A binder to this site on Gar1, an H/ACA RNA-protein complex protein from Sulfolobaceae, faced a problem of mixed chemistry. The site's strands and loops placed leucines and valines, which favor burial, among charged side chains and backbone groups that need water or a polar partner. The candidates below were variants of a nanobody directed at this surface. All structures and effects on binding were computed, not measured, and may be mistaken.

Target sequence: MRSTKTIPIGEFESLVLGDKWLIRADSNFDYAKNDPSGLVLLDKNQRRVAKVLDVLGNVSKPYLLAEPMASIPSGKIFLEIPQRKHSRKNRR

Starting nanobody: QLQLVESGGGLVQAGGSMRLSCAASGSISDYFVGWHRQAPGKQRELVAAIAKDYTIYDDSVKGRFTISRDNTKNTVYLQMNSLKVEDTAVYYCARYALYPSSPDYWGQGTQVTVSS

The predicted pose of the binder on its target:
């Protein structure tokens, strides 16, 4: 069983570009050192609800642009962070 | 105050290509920037938009138009290939506010005329 880490990342802010999600980020996640693009967002029940497309705003007021995979969640949204992502490849 | 200046418009024959540029007087790298167009008698419509890396296109231009950006020059481009008479319009560059997500700065527009 592979371990994953989830962290609270923010809340739904609005629809943009027709059907994409803008999420207001409210964690200490270091966007300058870590690009969450391509990672999965979870609701409070650990259901996968969206995938991060891009990061917008500035370092003090970051936003995530996301592709929805489910209904708009109420409350806190979490970022799923793969652990040892490279170690799942054929290491020899 | 952010200023947006479009350039590159003009007259081109159908089937031809043209590249529009939108130069910004300040940083736009953390915002959506969009190209809109308004044909005579029509409402202004979004053609393409770019976030940091993510792009979106109106269905009528997919495969023919490419939006890109050069953050070192604070410039966004629209490469238009396989142009059609119905692409004739004034093309506007816009930066979007993040909340509410709507254009908050517009350029002056540049005319693109596609002749048959």
């Amino acid at each position: 069983m592979r371990s994953t880490k989830t962290i609270p990342i923010g809340e739904f802010e609005s629809l943009v570009l027709g059907d994409k999600w803008l999420i207001r980020a409210d964690s200490n996640f270091d966007y300058a050192k870590n690009d969450p693009s391509g990672l999965v967002l979870l609701d409070k029940n650990q259901r996968r609800v969206a995938k991060v497309l891009d990061v917008l705003g500035n370092v003090s007021k970051p936003y995530l642009l996301a592709e929805p995979m489910a209904s708009i969640p109420s409350g806190k949204i979490f970022l799923e962070i793969p652990q040892r992502k490279h170690s799942r490849k054929n290491r020899r | 105050q952010l200023q947006l200046v479009e350039s590159g418009g003009g007259l081109v024959q159908a089937g031809g290509s043209m590249r529009l540029s939108c130069a910004a007087s300040g940083s736009i790298s953390d915002y959506f920037v969009g190209w809109h167009r308004q044909a005579p008698g029509k409402q202004r419509e979004l053609v393409a938009a770019i976030a940091k890396d993510y792009t979106i296109y109106d269905d009528s231009v997919k495969g023919r138009f490419t939006i890109s950006r050069d953050n070192t020059k604070n410039t966004v481009y629209l490469q238009m290939n396989s142009l059609k008479v119905e692409d004739t319009a004034v093309y506007y560059c816009a930066r979007y506010a993040l909340y509410p997500s709507s254009p908050d700065y517009w350029g002056q527009g540049t005319q693109v005329t596609v002749s048959s």

Numbering ran sequentially along each chain, without an antibody scheme. Each candidate was compared with the parent sequence, meaning the best design up to that point.

## Candidate 1: A51R

The binder's Ala51, in CDR2, rested against target Leu56. Arginine here gave a poorer predicted binder. No reliable pose emerged, but a long, charged side chain probably suited this nonpolar contact badly.

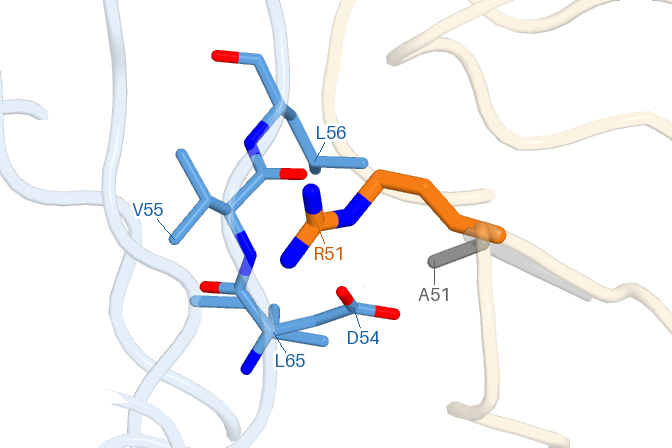
A51R laid onto the parent's pose near target Asp54 and Leu56, with the old side chain gray, the new one orange and target residues blue. The close-ups each come from a single predicted structure, whose polar contacts are dashed; some don't hold up in repeat predictions, and the text doesn't count them.

## Candidate 2: Y99F

Y99F removed the hydroxyl from a CDR3 tyrosine that touched target Glu13. The candidate was a poorer predicted binder, and its placement was uncertain. A wholly nonpolar ring may have been an unfavorable neighbor for the carboxylate.

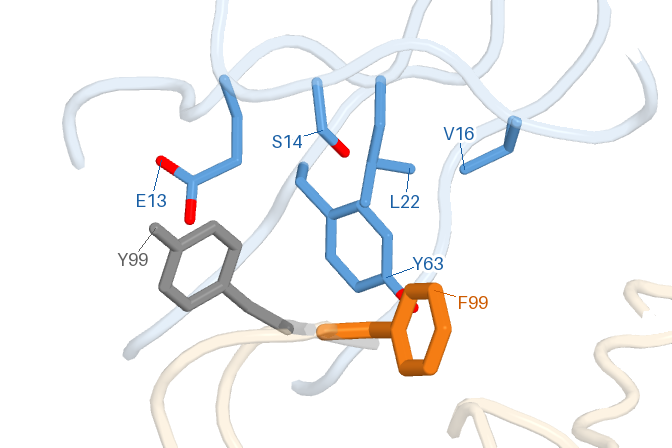
Y99F with target Glu13, Ser14 and Tyr63.

## Candidate 3: A51V

Valine replaced the binder's Ala51, enlarging the group that met target Leu56. Like arginine, it made a poorer predicted binder with no dependable pose. Since even a modest nonpolar addition was disfavored, space here was probably tight.

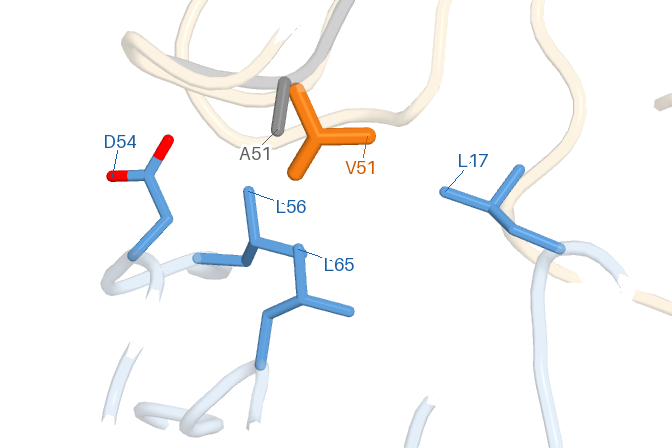
A51V laid onto the parent's pose near target Asp54, Leu56 and Leu65.

## Candidate 4: K52Y

Lys52 in CDR2 formed a backbone hydrogen bond to target Asp54. Its mutation to tyrosine produced a poorer predicted binder. The new contacts could not be assigned, though losing a positive charge near an aspartate was a plausible cost.

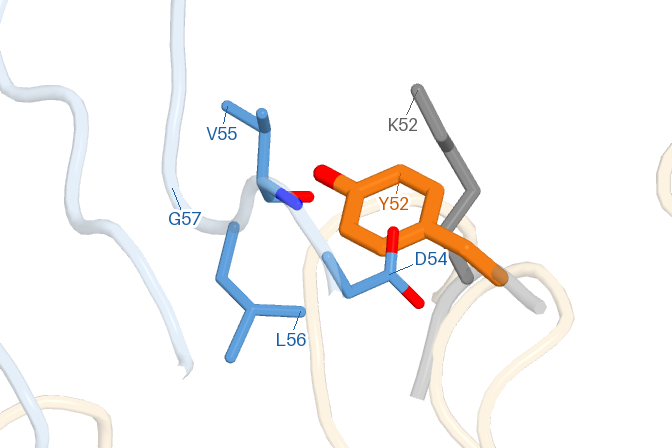
K52Y laid onto the parent's pose near target Asp54 and Val55.

## Candidate 5: F32W

F32W enlarged a CDR1 ring that lay against target Val16, Leu17, Leu56 and Leu65. The result was a poorer predicted binder of uncertain geometry. Tryptophan kept the hydrophobic character, so its bulk was the likelier difficulty.

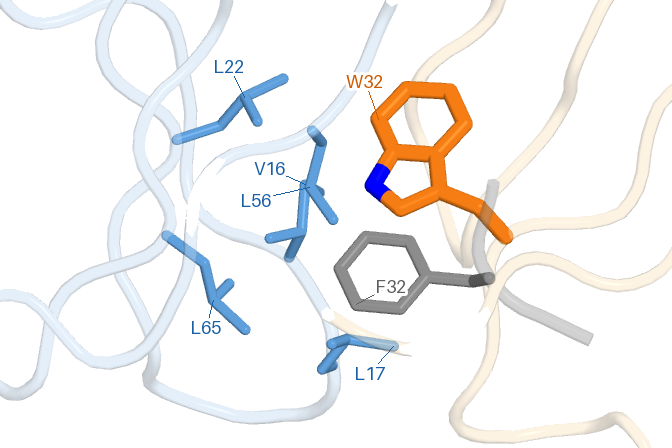
F32W among target Val16, Leu17, Leu56 and Leu65.

## Candidate 6: Y54M

The binder's Tyr54, in CDR2, contacted target Lys20, Leu53 and Leu65, and its backbone hydrogen-bonded to target Asp54. With methionine there, the nanobody was a poorer predicted binder and could not be placed reliably. A flexible chain may have been unable to replace the ring's broad, flat surface.

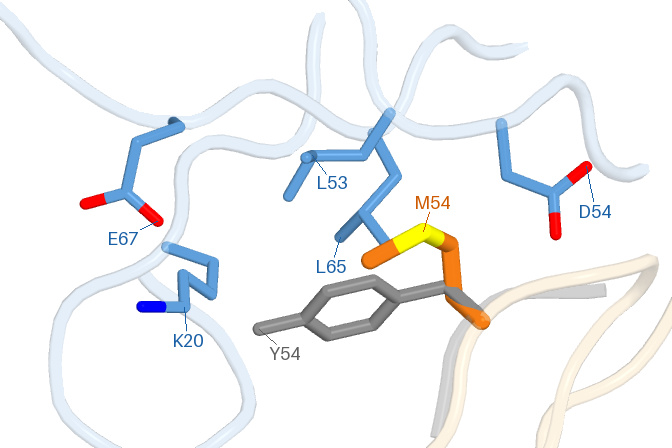
Y54M laid onto the parent's pose near target Lys20, Leu53 and Leu65.

## Candidate 7: S101L

S101L put leucine in place of a CDR3 serine that touched target Val16. The candidate was neither a better nor a poorer predicted binder, so serine stayed. Without a trustworthy pose, it was unclear whether the added nonpolar surface reached the target.

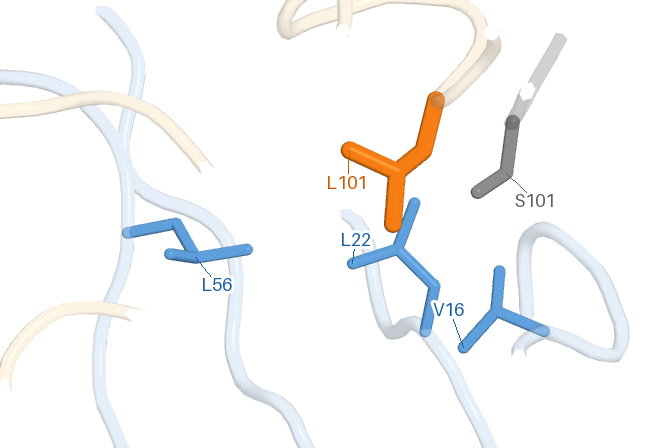
S101L with target Val16, Leu22 and Leu56.

## Candidate 8: Y54S

Serine at binder position 54 kept a hydroxyl but removed the ring that met target Lys20, Leu53 and Leu65. A poorer predicted binder resulted. Its contacts were unresolved, but the outcome suggested that a hydroxyl on a short side chain could not stand in for tyrosine.

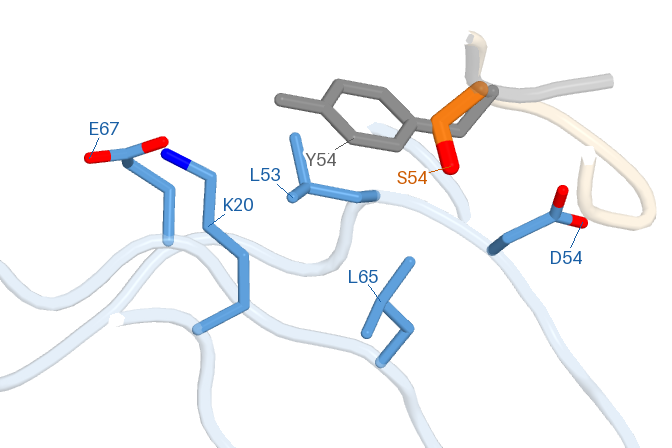
Y54S laid onto the parent's pose near target Lys20, Leu53 and Asp54.

## Candidate 9: A49Y

Ala49 in CDR2 only grazed target Leu17. Exchanging it for tyrosine yielded a poorer predicted binder with no settled pose. The ring may have crowded the target or the nanobody itself, since a light contact need not mean spare room.

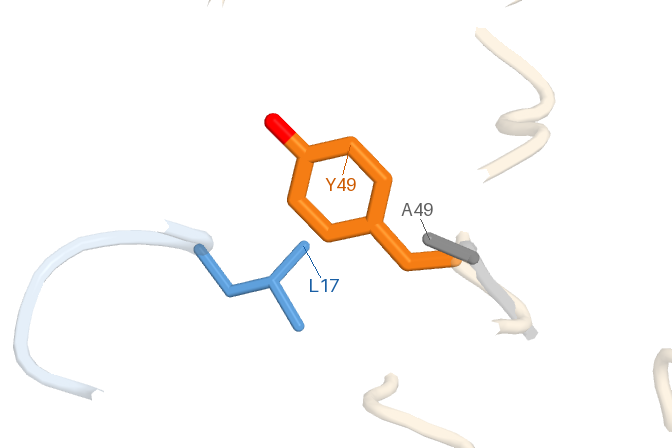
A49Y beside target Leu17.

## Candidate 10: L98H

L98H altered a CDR3 leucine that sat against target Leu56 and Tyr63. This candidate was a poorer predicted binder. Although its arrangement remained uncertain, a polar imidazole probably matched those hydrophobic neighbors less well than leucine had.

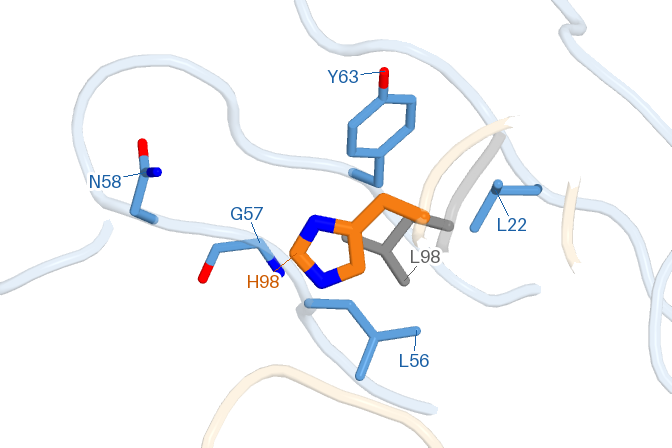
L98H laid onto the parent's pose near target Leu56 and Tyr63.

## Candidate 11: K52R

Arginine replaced the binder's Lys52, whose backbone bonded to target Asp54. The candidate was a better predicted binder and became the parent sequence.

Arg52 kept the backbone bond, formed salt bridges with target Asp35 and Asp54, and lay against target Asp54 and Val55. Lysine and arginine carry the same charge, so the gain likely came from geometry: a guanidinium group reaches farther and spreads its hydrogen-bond donors across a wide edge.

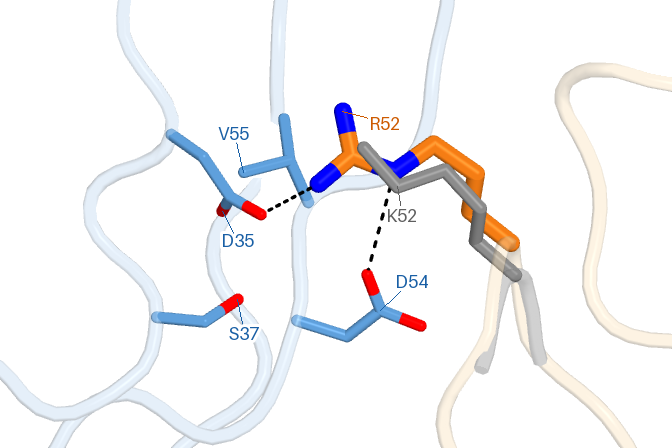
K52R with target Asp35, Ser37, Asp54 and Val55.

## Candidate 12: S101K

S101K introduced a positive charge where the binder's serine touched target Val16. It made a far poorer predicted binder, for which no pose was secure. Leucine had been tolerated here in the earlier parent sequence, which pointed to charge near a nonpolar surface, more than size, as the cause.

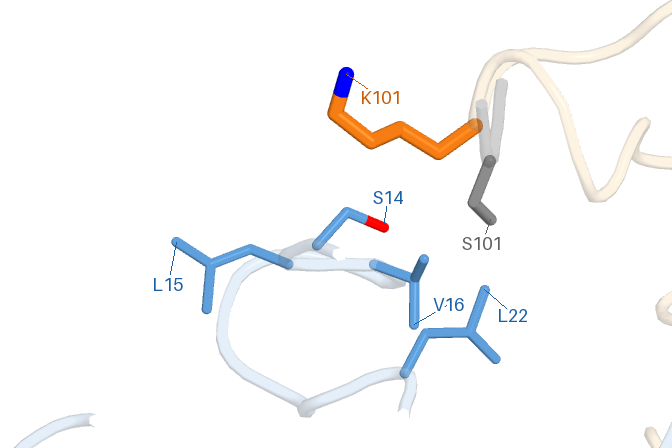
S101K with target Ser14, Val16 and Leu22.

## Candidate 13: L98H with Arg52

Histidine again replaced the binder's Leu98, which still met target Leu56 and Tyr63. Against the Arg52 parent sequence, this was a far poorer predicted binder. Its contacts were again undetermined, but losses in both backgrounds supported a need for nonpolar packing here.

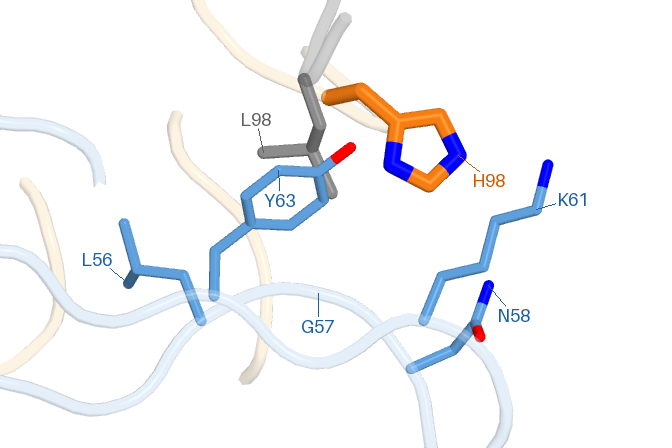
L98H with target Leu56, Asn58 and Tyr63.

## Candidate 14: F32L

In the current parent sequence, Phe32 touched target Val16, Leu17, Leu22, Leu56 and Leu65. Leucine in its place gave a far better predicted binder, and F32L was carried forward with K52R.

Leu32 retained target Val16, Leu17 and Leu56 but no longer reached Leu22 or Leu65. The contacts alone did not explain the gain. Taken with the tryptophan result, it suggested that a smaller, nonaromatic side chain let the surfaces settle together more easily.

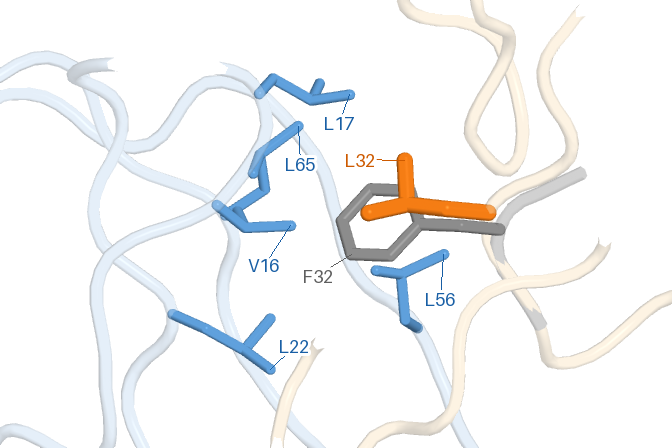
F32L among target Val16, Leu17, Leu22, Leu56 and Leu65.

## Candidate 15: Y99G

Y99G removed the whole binder side chain that leaned on target Glu13. The candidate was a comparable predicted binder and was not kept.

Gly99 made a backbone hydrogen bond to target Ser14, and binder Leu98 gained one to target Tyr63, while binder Leu32 lost touch with target Leu56. These changes may have offset one another; the ring itself appeared dispensable.

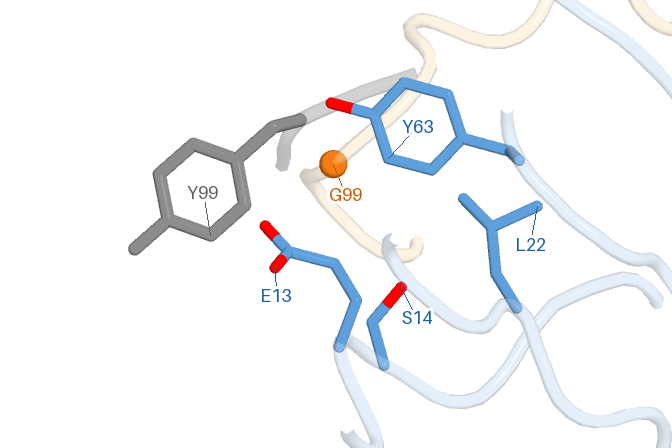
Y99G with target Glu13, Ser14 and Tyr63.

## Candidate 16: Y54S with Leu32 and Arg52

The binder's Tyr54 now lay against target Leu53, Asp54 and Leu65, with its backbone bond to that aspartate intact. Serine in this background made a far poorer predicted binder.

Ser54 kept the backbone bond and added hydrogen bonds to target Asp54 and the backbone of target Leu53. Binder Leu46 and Ile56 gained contact with target Leu17 and Lys20, respectively, while binder Ala51 parted from target Leu56. The new bonds apparently could not repay the lost packing, perhaps because they only replaced bonds to water.

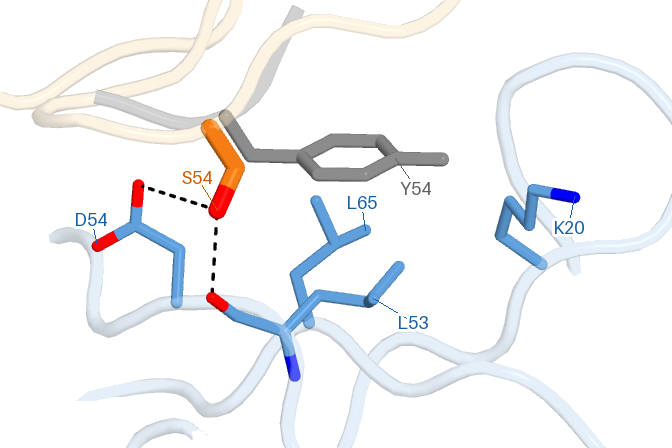
Y54S with target Lys20, Leu53, Asp54 and Leu65.

## Candidate 17: L98I

L98I moved the branch point of the binder side chain touching target Leu56 and Tyr63. The isomer was a poorer predicted binder. Ile98 held target Tyr63 but lost Leu56, and binder Ser101 gained a hydrogen bond to target Ser14. Shape therefore seemed to matter here along with hydrophobicity.

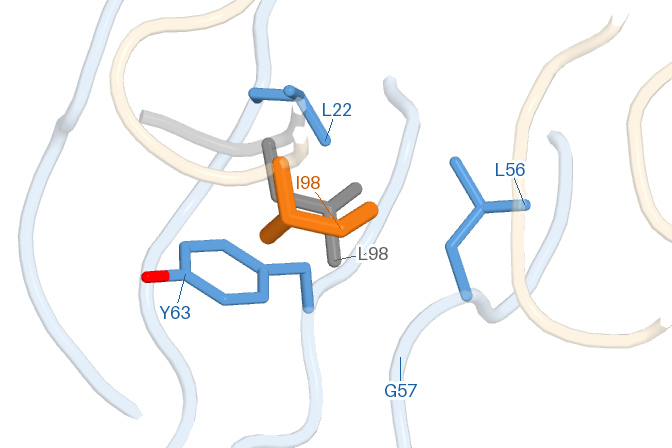
L98I with target Leu22, Leu56 and Tyr63.

## Candidate 18: L32M

Methionine replaced the binder's Leu32, which contacted target Val16, Leu17 and Leu56. As a predicted binder, the candidate was about level with the parent sequence, so leucine remained. Met32 kept those neighbors and also reached target Leu65, suggesting that either medium-sized, nonaromatic chain could fit.

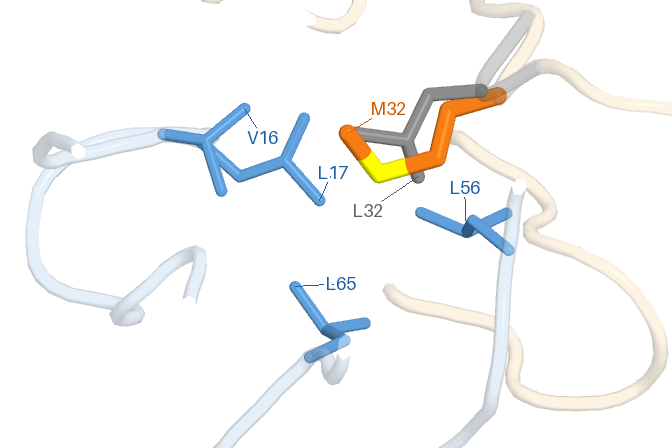
L32M among target Val16, Leu17, Leu56 and Leu65.

## Candidate 19: Y99S

Y99S put a small polar residue where the binder's tyrosine met target Glu13. This gave a better predicted binder, and the mutation was kept.

Ser99 still touched target Glu13, now joined by binder Pro100, and binder Leu46 reached target Leu17. Binder Leu32, Tyr54 and Ser101 lost their contacts with target Leu56, Leu65 and Val16, respectively. This reshuffling gave no single explanation. With phenylalanine poorer and glycine neutral, a hydroxyl without a bulky ring may have best suited the neighboring glutamate.

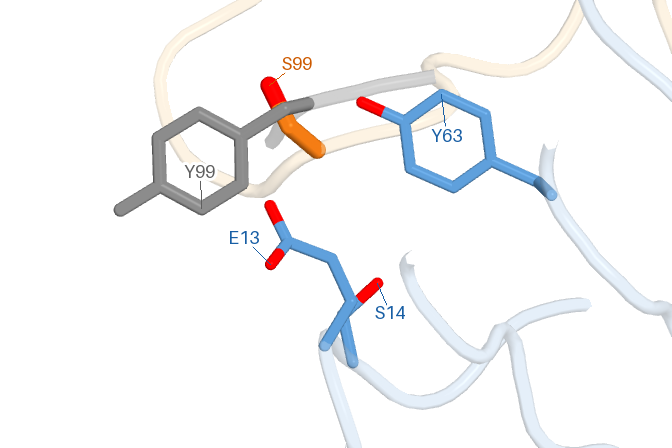
Y99S with target Glu13, Ser14 and Tyr63.

## The resulting design

The best design combined F32L, K52R and Y99S. It was a far better predicted binder than the starting nanobody, and its interface was modelled with confidence.

Final sequence: QLQLVESGGGLVQAGGSMRLSCAASGSISDYLVGWHRQAPGKQRELVAAIARDYTIYDDSVKGRFTISRDNTKNTVYLQMNSLKVEDTAVYYCARYALSPSSPDYWGQGTQVTVSS

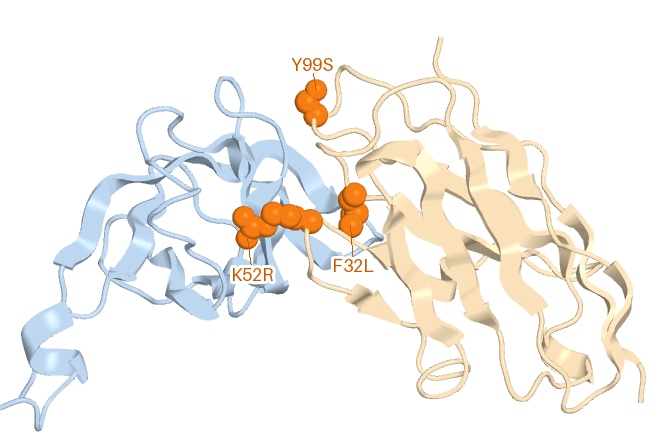
The whole final complex, with Gar1 pale blue, the nanobody pale orange, and the side chains changed by F32L, K52R and Y99S as orange spheres.

## What the predictions favored

On the nonpolar part of the site, the predictions favored fit over bulk. Binder position 32 did best with leucine or methionine against target Val16 and Leu17, a patch that binder Tyr96 also covered. Binder position 98 favored leucine, which in the final model met target Leu22, Leu56 and Tyr63. Binder position 54 favored tyrosine against target Leu53 and Asp54, while positions 49 and 51 were best left as alanine.

On the polar part, they favored arginine at binder position 52, which bridged target Asp35 and Asp54 and, in the final model, hydrogen-bonded to target Ser37. Serine suited binder position 99, beside target Glu13. Backbone hydrogen bonds ran from binder residues 52 to 54 to target Asp54, and from binder Asp30 to target Gly57, in both the starting and final designs.

The binder changes to avoid, by these predictions, were added bulk at 49 or 51, aromatic rings at 32 or 52, loss of the ring at 54, histidine or isoleucine at 98, phenylalanine at 99, and lysine at 101. The favored binder met Gar1's leucines and valines with closely fitting hydrophobic side chains, and its aspartates with an arginine.